Substitutions in a minibinder directed at an archaeal tautomerase

The target is a tautomerase enzyme from Archaea, possibly a single domain of it. The site considered here combines part of a helix with nearby loops.

Target sequence: MPHLQFEVTEPLAATELQSFAAWVTDHYAEVMDTGTGHVGVTVRDEAHLALGRAGPEEPVALLNADIRAGRALDQRREFAVAVLGEMADRWGVPTGNAYVVYTEHPGEDFHLQEGALDSWADEEADDGPV

Starting binder, 73 residues: SEEEERARRRRILAQEARARAREAGFRFVKSVVKDDLIYEVLRDENGNYILLVVSAEGVKVYPITREEAEAVQ

The predicted pose of the binder on its target:
């Protein structure tokens, strides 16, 4: 259900964009205890962005994560730390030059072909929260 | 501009070099841009450091000490 929107100052090859999106999808599903089928990932390379602590030529990256409400703080922190590390390893963005913002939404505000989620408290589906 | 294209090429070459170094077990530590060059320090799980020096023409790789890695700025 999440839409994970990455913006990075660095140019990225198409194969790197695909590889990163696949990694993010799998890692989000693992940390957040959910399936992969509803994870949306956008990556915008060569973005014109700044961070107050970063110099004008330093690489910068941001993640805006629109997620379903109900994920624990430690899950959100674990995912954020992993993503910061991966962007550093892949893109050369120092971890101090990137950050993650979560925006939580009620499950009913996500519309899938299957329809909006009824309730996060209903655990009858065996694949966990969507 | 030609200057912008060279800067873009350096960043792409750095990305490719990081990917190759990661296959050999080296992870990103820090990066500095100075005098039209990108200097990147990488480290493996055994504490071995390398320096990537990237220009628009290519990449050179140097083994460095921990002290040398810490001095990069």
């Amino acid at each position: 259900m999440p839409h994970l929107q990455f913006e990075v100052t660095e140019p990225l090859a198409a194969t790197e964009l695909q590889s990163f999106a696949a990694w993010v999808t799998d890692h989000y599903a693992e940390v957040m205890d959910t399936g992969t089928g509803h994870v949306g990932v956008t990556v915008r390379d060569e973005a014109h962005l700044a961070l107050g602590r970063a110099g004008p030529e330093e690489p910068v990256a941001l993640l805006n994560a629109d997620i379903r409400a109900g994920r624990a703080l430690d899950q959100r922190r674990e995912f954020a730390v992993a993503v910061l590390g991966e962007m550093a390893d892949r893109w050369g963005v120092p971890t101090g030059n990137a950050y993650v913002v979560y925006t939580e939404h009620p499950g009913e505000d996500f519309h899938l072909q299957e329809g909006a989620l009824d309730s996060w408290a209903d655990e009858e589906a065996d694949d966990g929260p969507v | 501009s030609e200057e912008e294209e060279r800067a873009r090429r350096r960043r792409i070459l750095a990305q490719e070099a990081r990917a190759r170094a990661r296959e050999a077990g080296f992870r990103f530590v820090k990066s500095v841009v100075k005098d039209d060059l990108i200097y990147e320090v990488l480290r493996d799980e055994n504490g071995n450091y390398i320096l990537l020096v990237v220009s628009a023409e290519g990449v050179k790789v140097y083994p460095i000490t921990r002290e040398e890695a810490e001095a990069v700025q």

On the target, the helical part comprises E86 and A88 to W91, and the loops supply T9 to L12, E46, E57 to P59, G92 and P94. All structures and binding effects described here are computed predictions, not experimental measurements. Each round is compared with the baseline, the best design so far. The first baseline is the starting binder, which has no reliable placement on the target.

Round 1 substitutes F to A at position 28, in the binder's first strand. The variant's predicted grip is looser than before. An aromatic ring is removed, but neither design docks reliably enough for contacts to explain the loss.

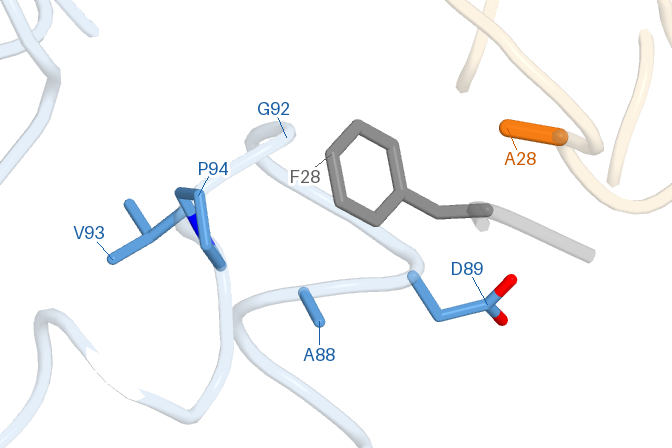
F to A at position 28 near target A88, D89, G92 and P94, with the old side chain gray, the new one orange and target residues blue. These views use one predicted model apiece and draw its polar contacts as dashes; some don't hold up in repeat predictions, and the text doesn't count them.

Round 2 combines R to K at position 8 and R to Q at 18, both in the first helix, with F to Y at 28. The modelled association seems to deteriorate. Placement remains uncertain, and no single substitution can be blamed.

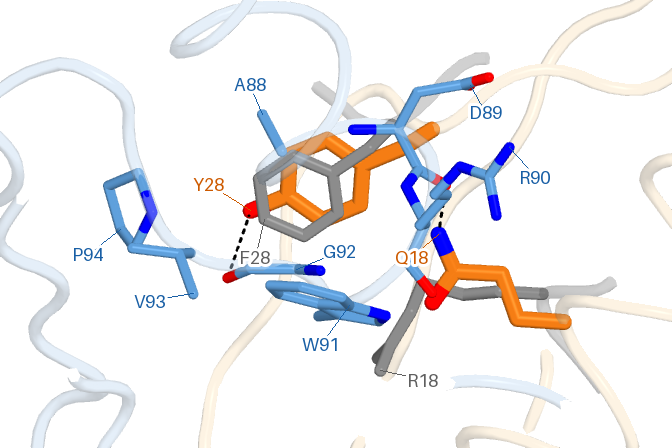
F to Y at position 28 and R to Q at 18, with target A88 to P94.

Round 3 changes R to E at position 8, Q to W at 15 and R to D at 18. The interface is predicted to become weaker. The first helix turns more negative, but there is no dependable pose to connect this with the result.

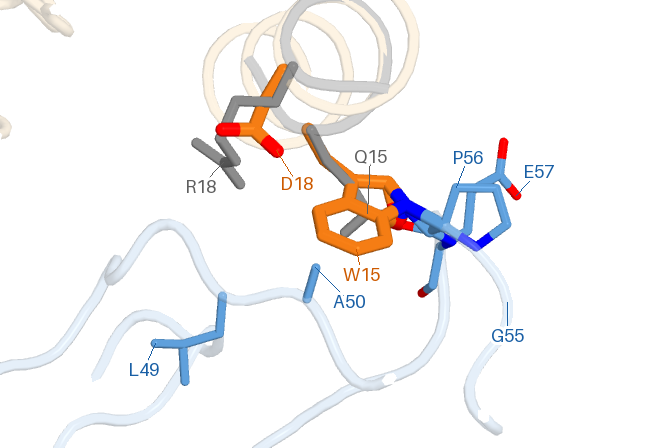
Q to W at position 15 and R to D at 18, with the old binder laid onto the new pose near target L49, A50 and G55 to E57.

Round 4 substitutes N to R at position 48, in the third strand. Predicted binding holds about steady. The added positive charge does not settle the binder's placement, and it is not retained.

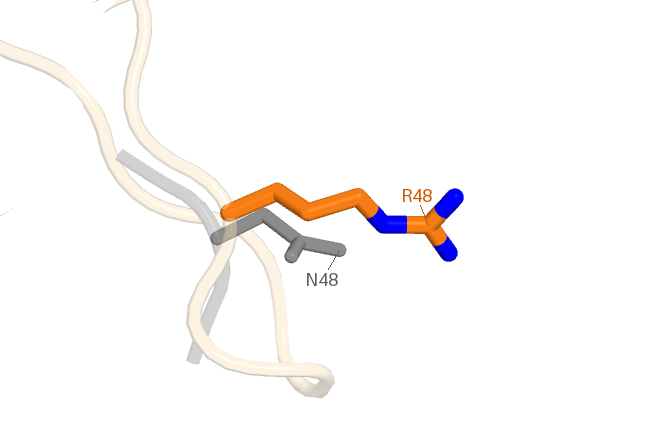
N to R at position 48, with no target residue near enough to draw.

Round 5 changes I to P at position 12 and R to A at both 18 and 27. The computed effect is unfavorable for binding. Proline may disturb the first helix, although its effect is not isolated and the docking is still unresolved.

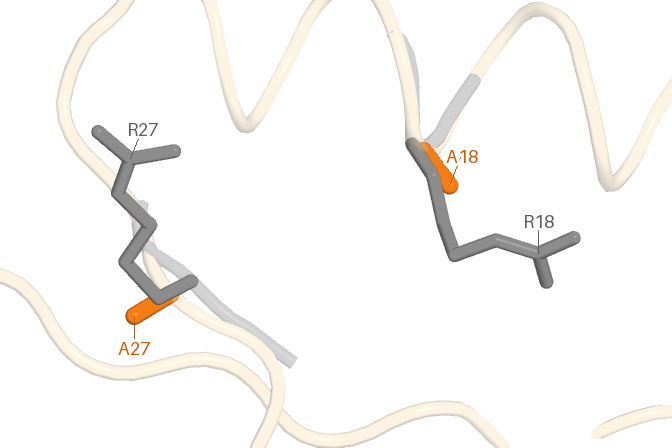
R to A at positions 18 and 27, with the old binder laid onto the new pose and no target residue in range.

Round 6 substitutes S to L at position 31, in the first strand. The predicted grip is far tighter. The binder now takes a defined pose, with L31 resting against target P59 and G92. Leucine probably covers the nonpolar proline ring and the exposed glycine backbone better than small, polar serine can. This variant becomes the baseline.

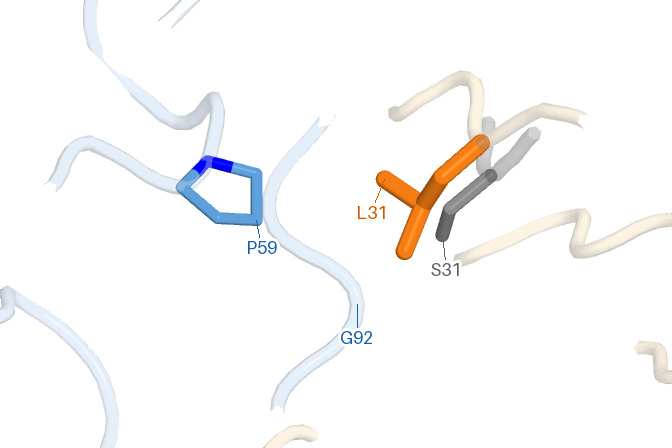
S to L at position 31, with target P59 and G92.

Round 7 changes R to N at position 11, R to Y at 18 and F to N at 28. The modelled association deteriorates sharply, and the defined pose is lost. In the baseline, binder R11 lies against target E10 and P11, forming a salt bridge with E10 and a hydrogen bond to the E57 backbone. Binder R18 bonds to the backbone of target R90 and W91. Binder F28 covers target A88, G92 and P94 and makes a backbone hydrogen bond to D89. Disturbing any of these could account for the decline.

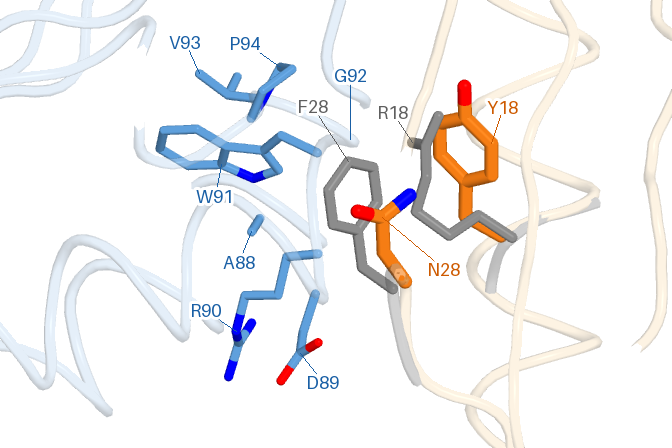
R to Y at position 18 and F to N at 28, laid onto the baseline pose beside target A88 to P94.

Round 8 changes Q to D at position 15, R to K at 18 and R to L at 22. The interface is expected to become much weaker, and the variant cannot be placed reliably. In the baseline, binder Q15 contacts target W91, and binder R22 pairs with target E86. A less positive helix may suit this acidic surface poorly, but the substitutions cannot be separated.

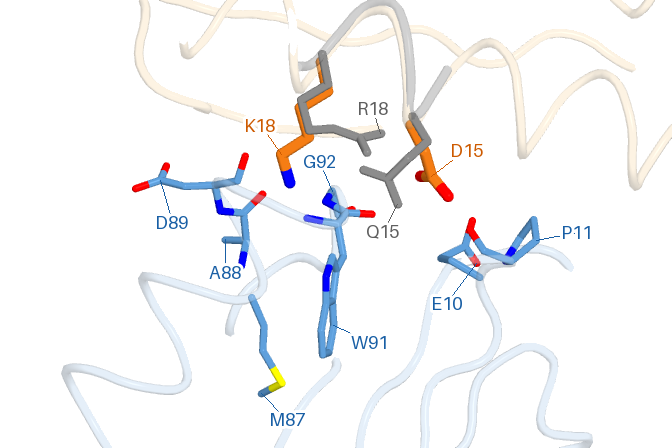
R to K at position 18 and Q to D at 15, laid onto the baseline pose near target E10, P11, W91 and G92.

Round 9 substitutes R to N at position 18. Predicted binding improves. Asparagine keeps the hydrogen bond to the target W91 backbone, while giving up the bond to R90 and the packing against W91 and G92. Elsewhere, binder Q15 gains contact with target E10 and L12, and binder V33 with target E58. The shorter side chain may let the binder settle closer to these loops. N18 is carried forward.

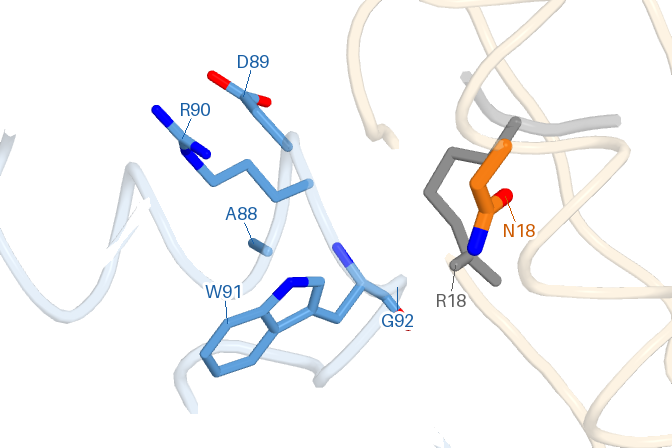
R to N at position 18, with target A88 to G92.

Round 10 substitutes R to Q at position 8. The computed effect on binding is strongly unfavorable. Binder R8 forms a salt bridge with target E46, which neutral glutamine cannot reproduce, and the variant has no settled pose. The charge pair probably anchors this end of the helix.

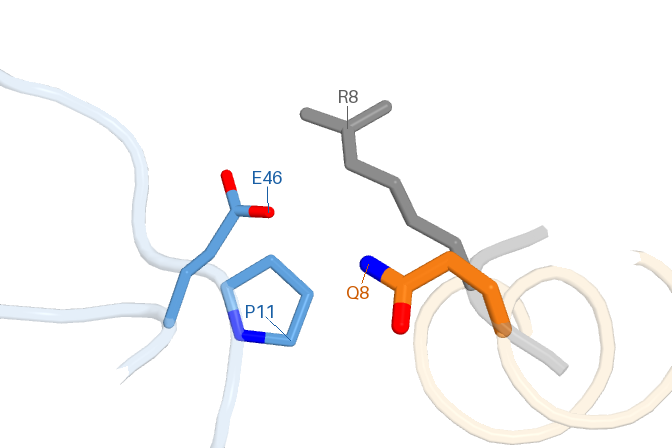
R to Q at position 8, with target P11 and E46.

Round 11 changes I to V at position 12, R to H at 27 and L to R at 42. The predicted grip is much tighter than before. Binder V12 preserves the contact with target P11, and binder H27 adds a hydrogen bond to the existing packing against target D89. In the binder's second strand, L42 has no persistent partner, whereas R42 forms a salt bridge with target D89 and bonds to its backbone. Binder R22 also gains packing and a salt bridge there. This polar network plausibly explains the gain, though no substitution earns the credit alone. All three enter the baseline.

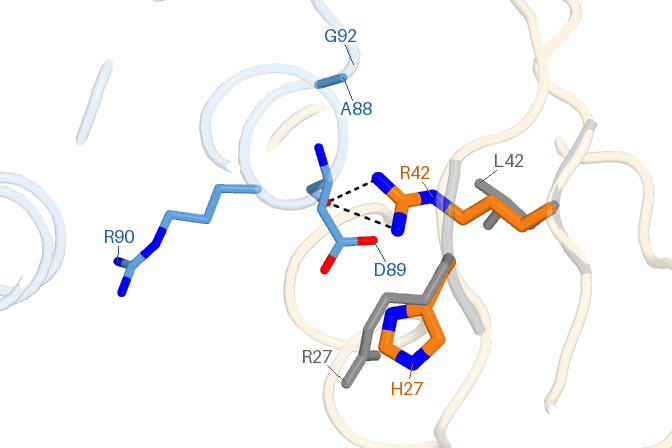
L to R at position 42 and R to H at 27, with target A88, D89, R90 and G92.

Round 12 changes V to I at position 33, E to D at 40 and R to H at 42. The modelled association seems to deteriorate greatly. Binder I33 still meets target E57 but loses E58, and neither D40 nor H42 engages the target steadily. Binder R11 and Q15 also lose some contacts around target E10 and P11. Histidine may be too short to reach target D89, but the other changes could contribute.

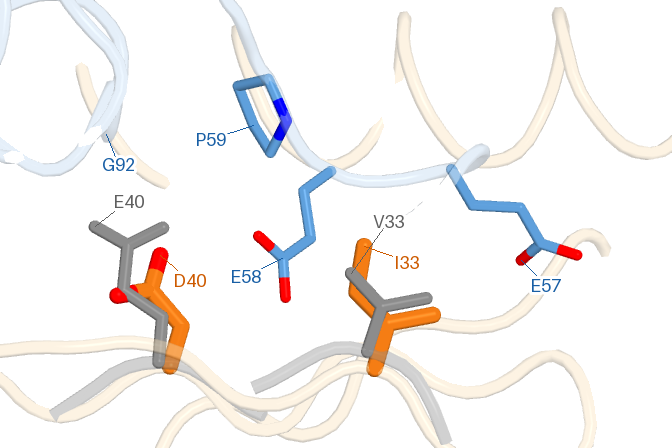
V to I at position 33 and E to D at 40, with target E57 to P59 and G92.

Round 13 substitutes R to W at position 22. The predicted interface is neither clearly stronger nor weaker. Tryptophan still lies against target D89 and R90 but forfeits the salt bridges to E86 and D89, and binder R42 loses its salt bridge too. Relief of repulsion from target R90, together with the broad ring, may compensate. The baseline keeps R22.

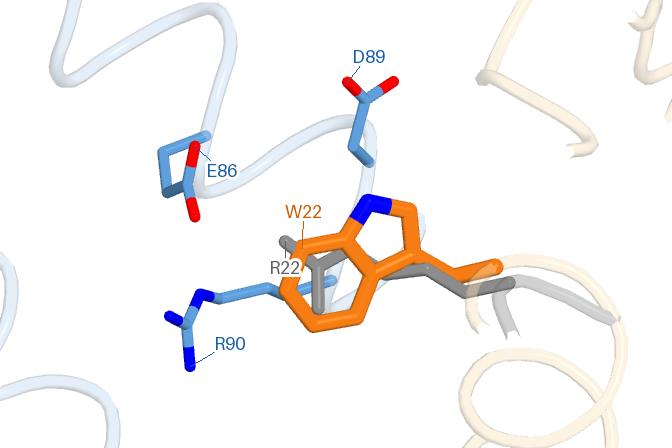
R to W at position 22, with target E86, D89 and R90.

Round 14 substitutes E to D at position 40. Predicted binding weakens. Binder E40 only grazes target G92, and the shorter aspartate makes no lasting contact. Binder L31 regains a contact with G92 that the baseline lacks, while binder Q15 loses its hydrogen bond to target E10. A small shift in pose is possible, as the local contacts explain little.

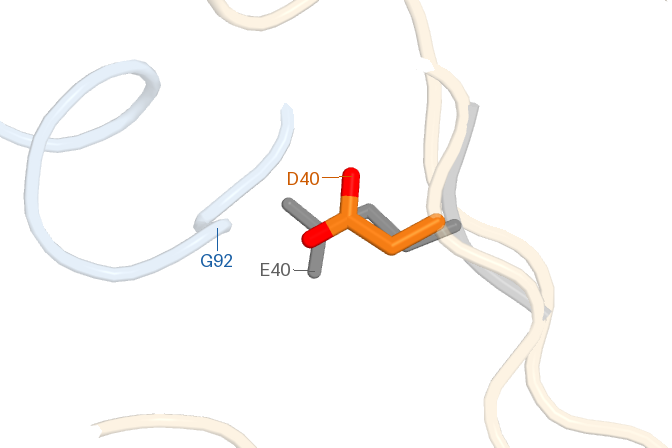
E to D at position 40, with target G92.

Round 15 substitutes R to Y at position 42. The computed effect is highly unfavorable for binding, and no reliable docking remains. The rigid, neutral ring apparently cannot replace arginine's interactions with the side chain and backbone of target D89.

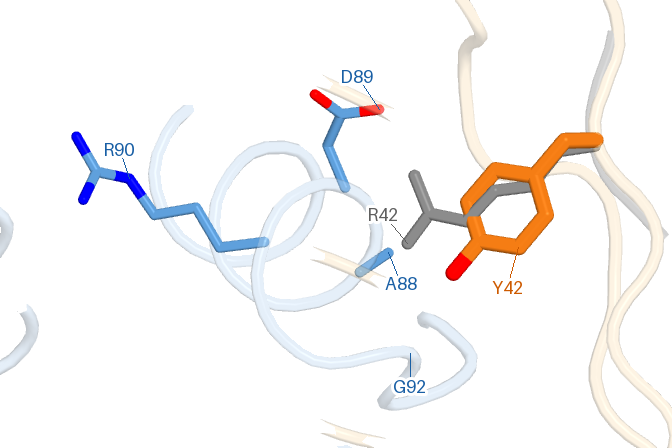
R to Y at position 42, laid onto the baseline pose beside target A88, D89, R90 and G92.

Round 16 substitutes R to N at position 42. The predicted grip is far looser. Asparagine has no steady hold on the target. Binder R22 also loses its salt bridges to target E86 and D89, and binder R11 its bond to the target E57 backbone. This suggests that the reach of R42 helps position the whole binder.

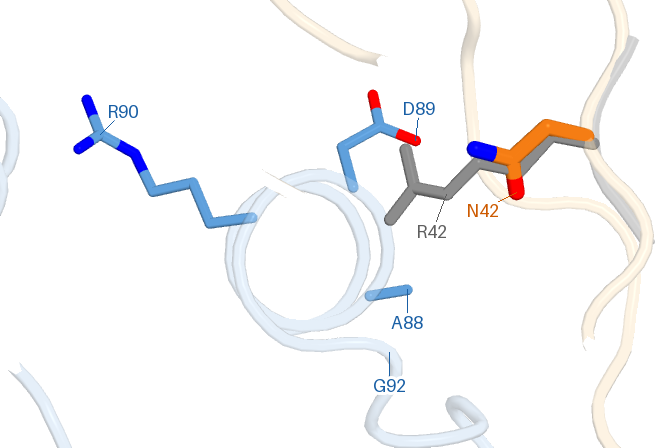
R to N at position 42, with target A88, D89, R90 and G92.

The best design is that of round 11, which is predicted to bind far better than the start. It carries I to V at position 12, R to N at 18, R to H at 27, S to L at 31 and L to R at 42.

Final sequence: SEEEERARRRRVLAQEANARAREAGFHFVKLVVKDDLIYEVRRDENGNYILLVVSAEGVKVYPITREEAEAVQ

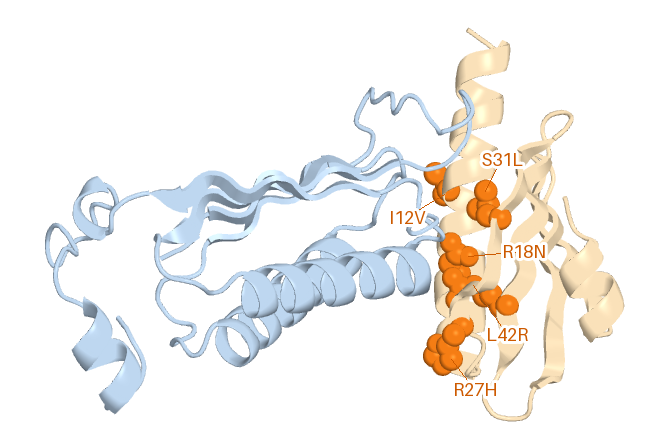
The final complex, with the target pale blue, the binder pale orange and side chains that differ from the start as orange spheres.

For this target, the predictions favor long, positive side chains facing the acidic residues, combined with nonpolar packing against proline and glycine. The clearest cases are binder R8 at target E46, binder R42 at target D89 and binder L31 at target P59. The backbone hydrogen bond from R42 may matter more than its salt bridge, which can be lost at little net cost. Asparagine is preferred to arginine at binder position 18, beside the target W91 backbone, and position 22 accepts arginine or tryptophan.

The modelled interface also uses binder R10, R11 and Q15 for polar contacts with the target loops, H27 for a hydrogen bond to target D89, and binder V12, F28 and V33 for packing, although none is varied alone in the docked design. The predictions disfavor glutamine at binder position 8, tyrosine or asparagine at 42, shortening E40 to aspartate and, at least in the starting binder, removing the ring of F28.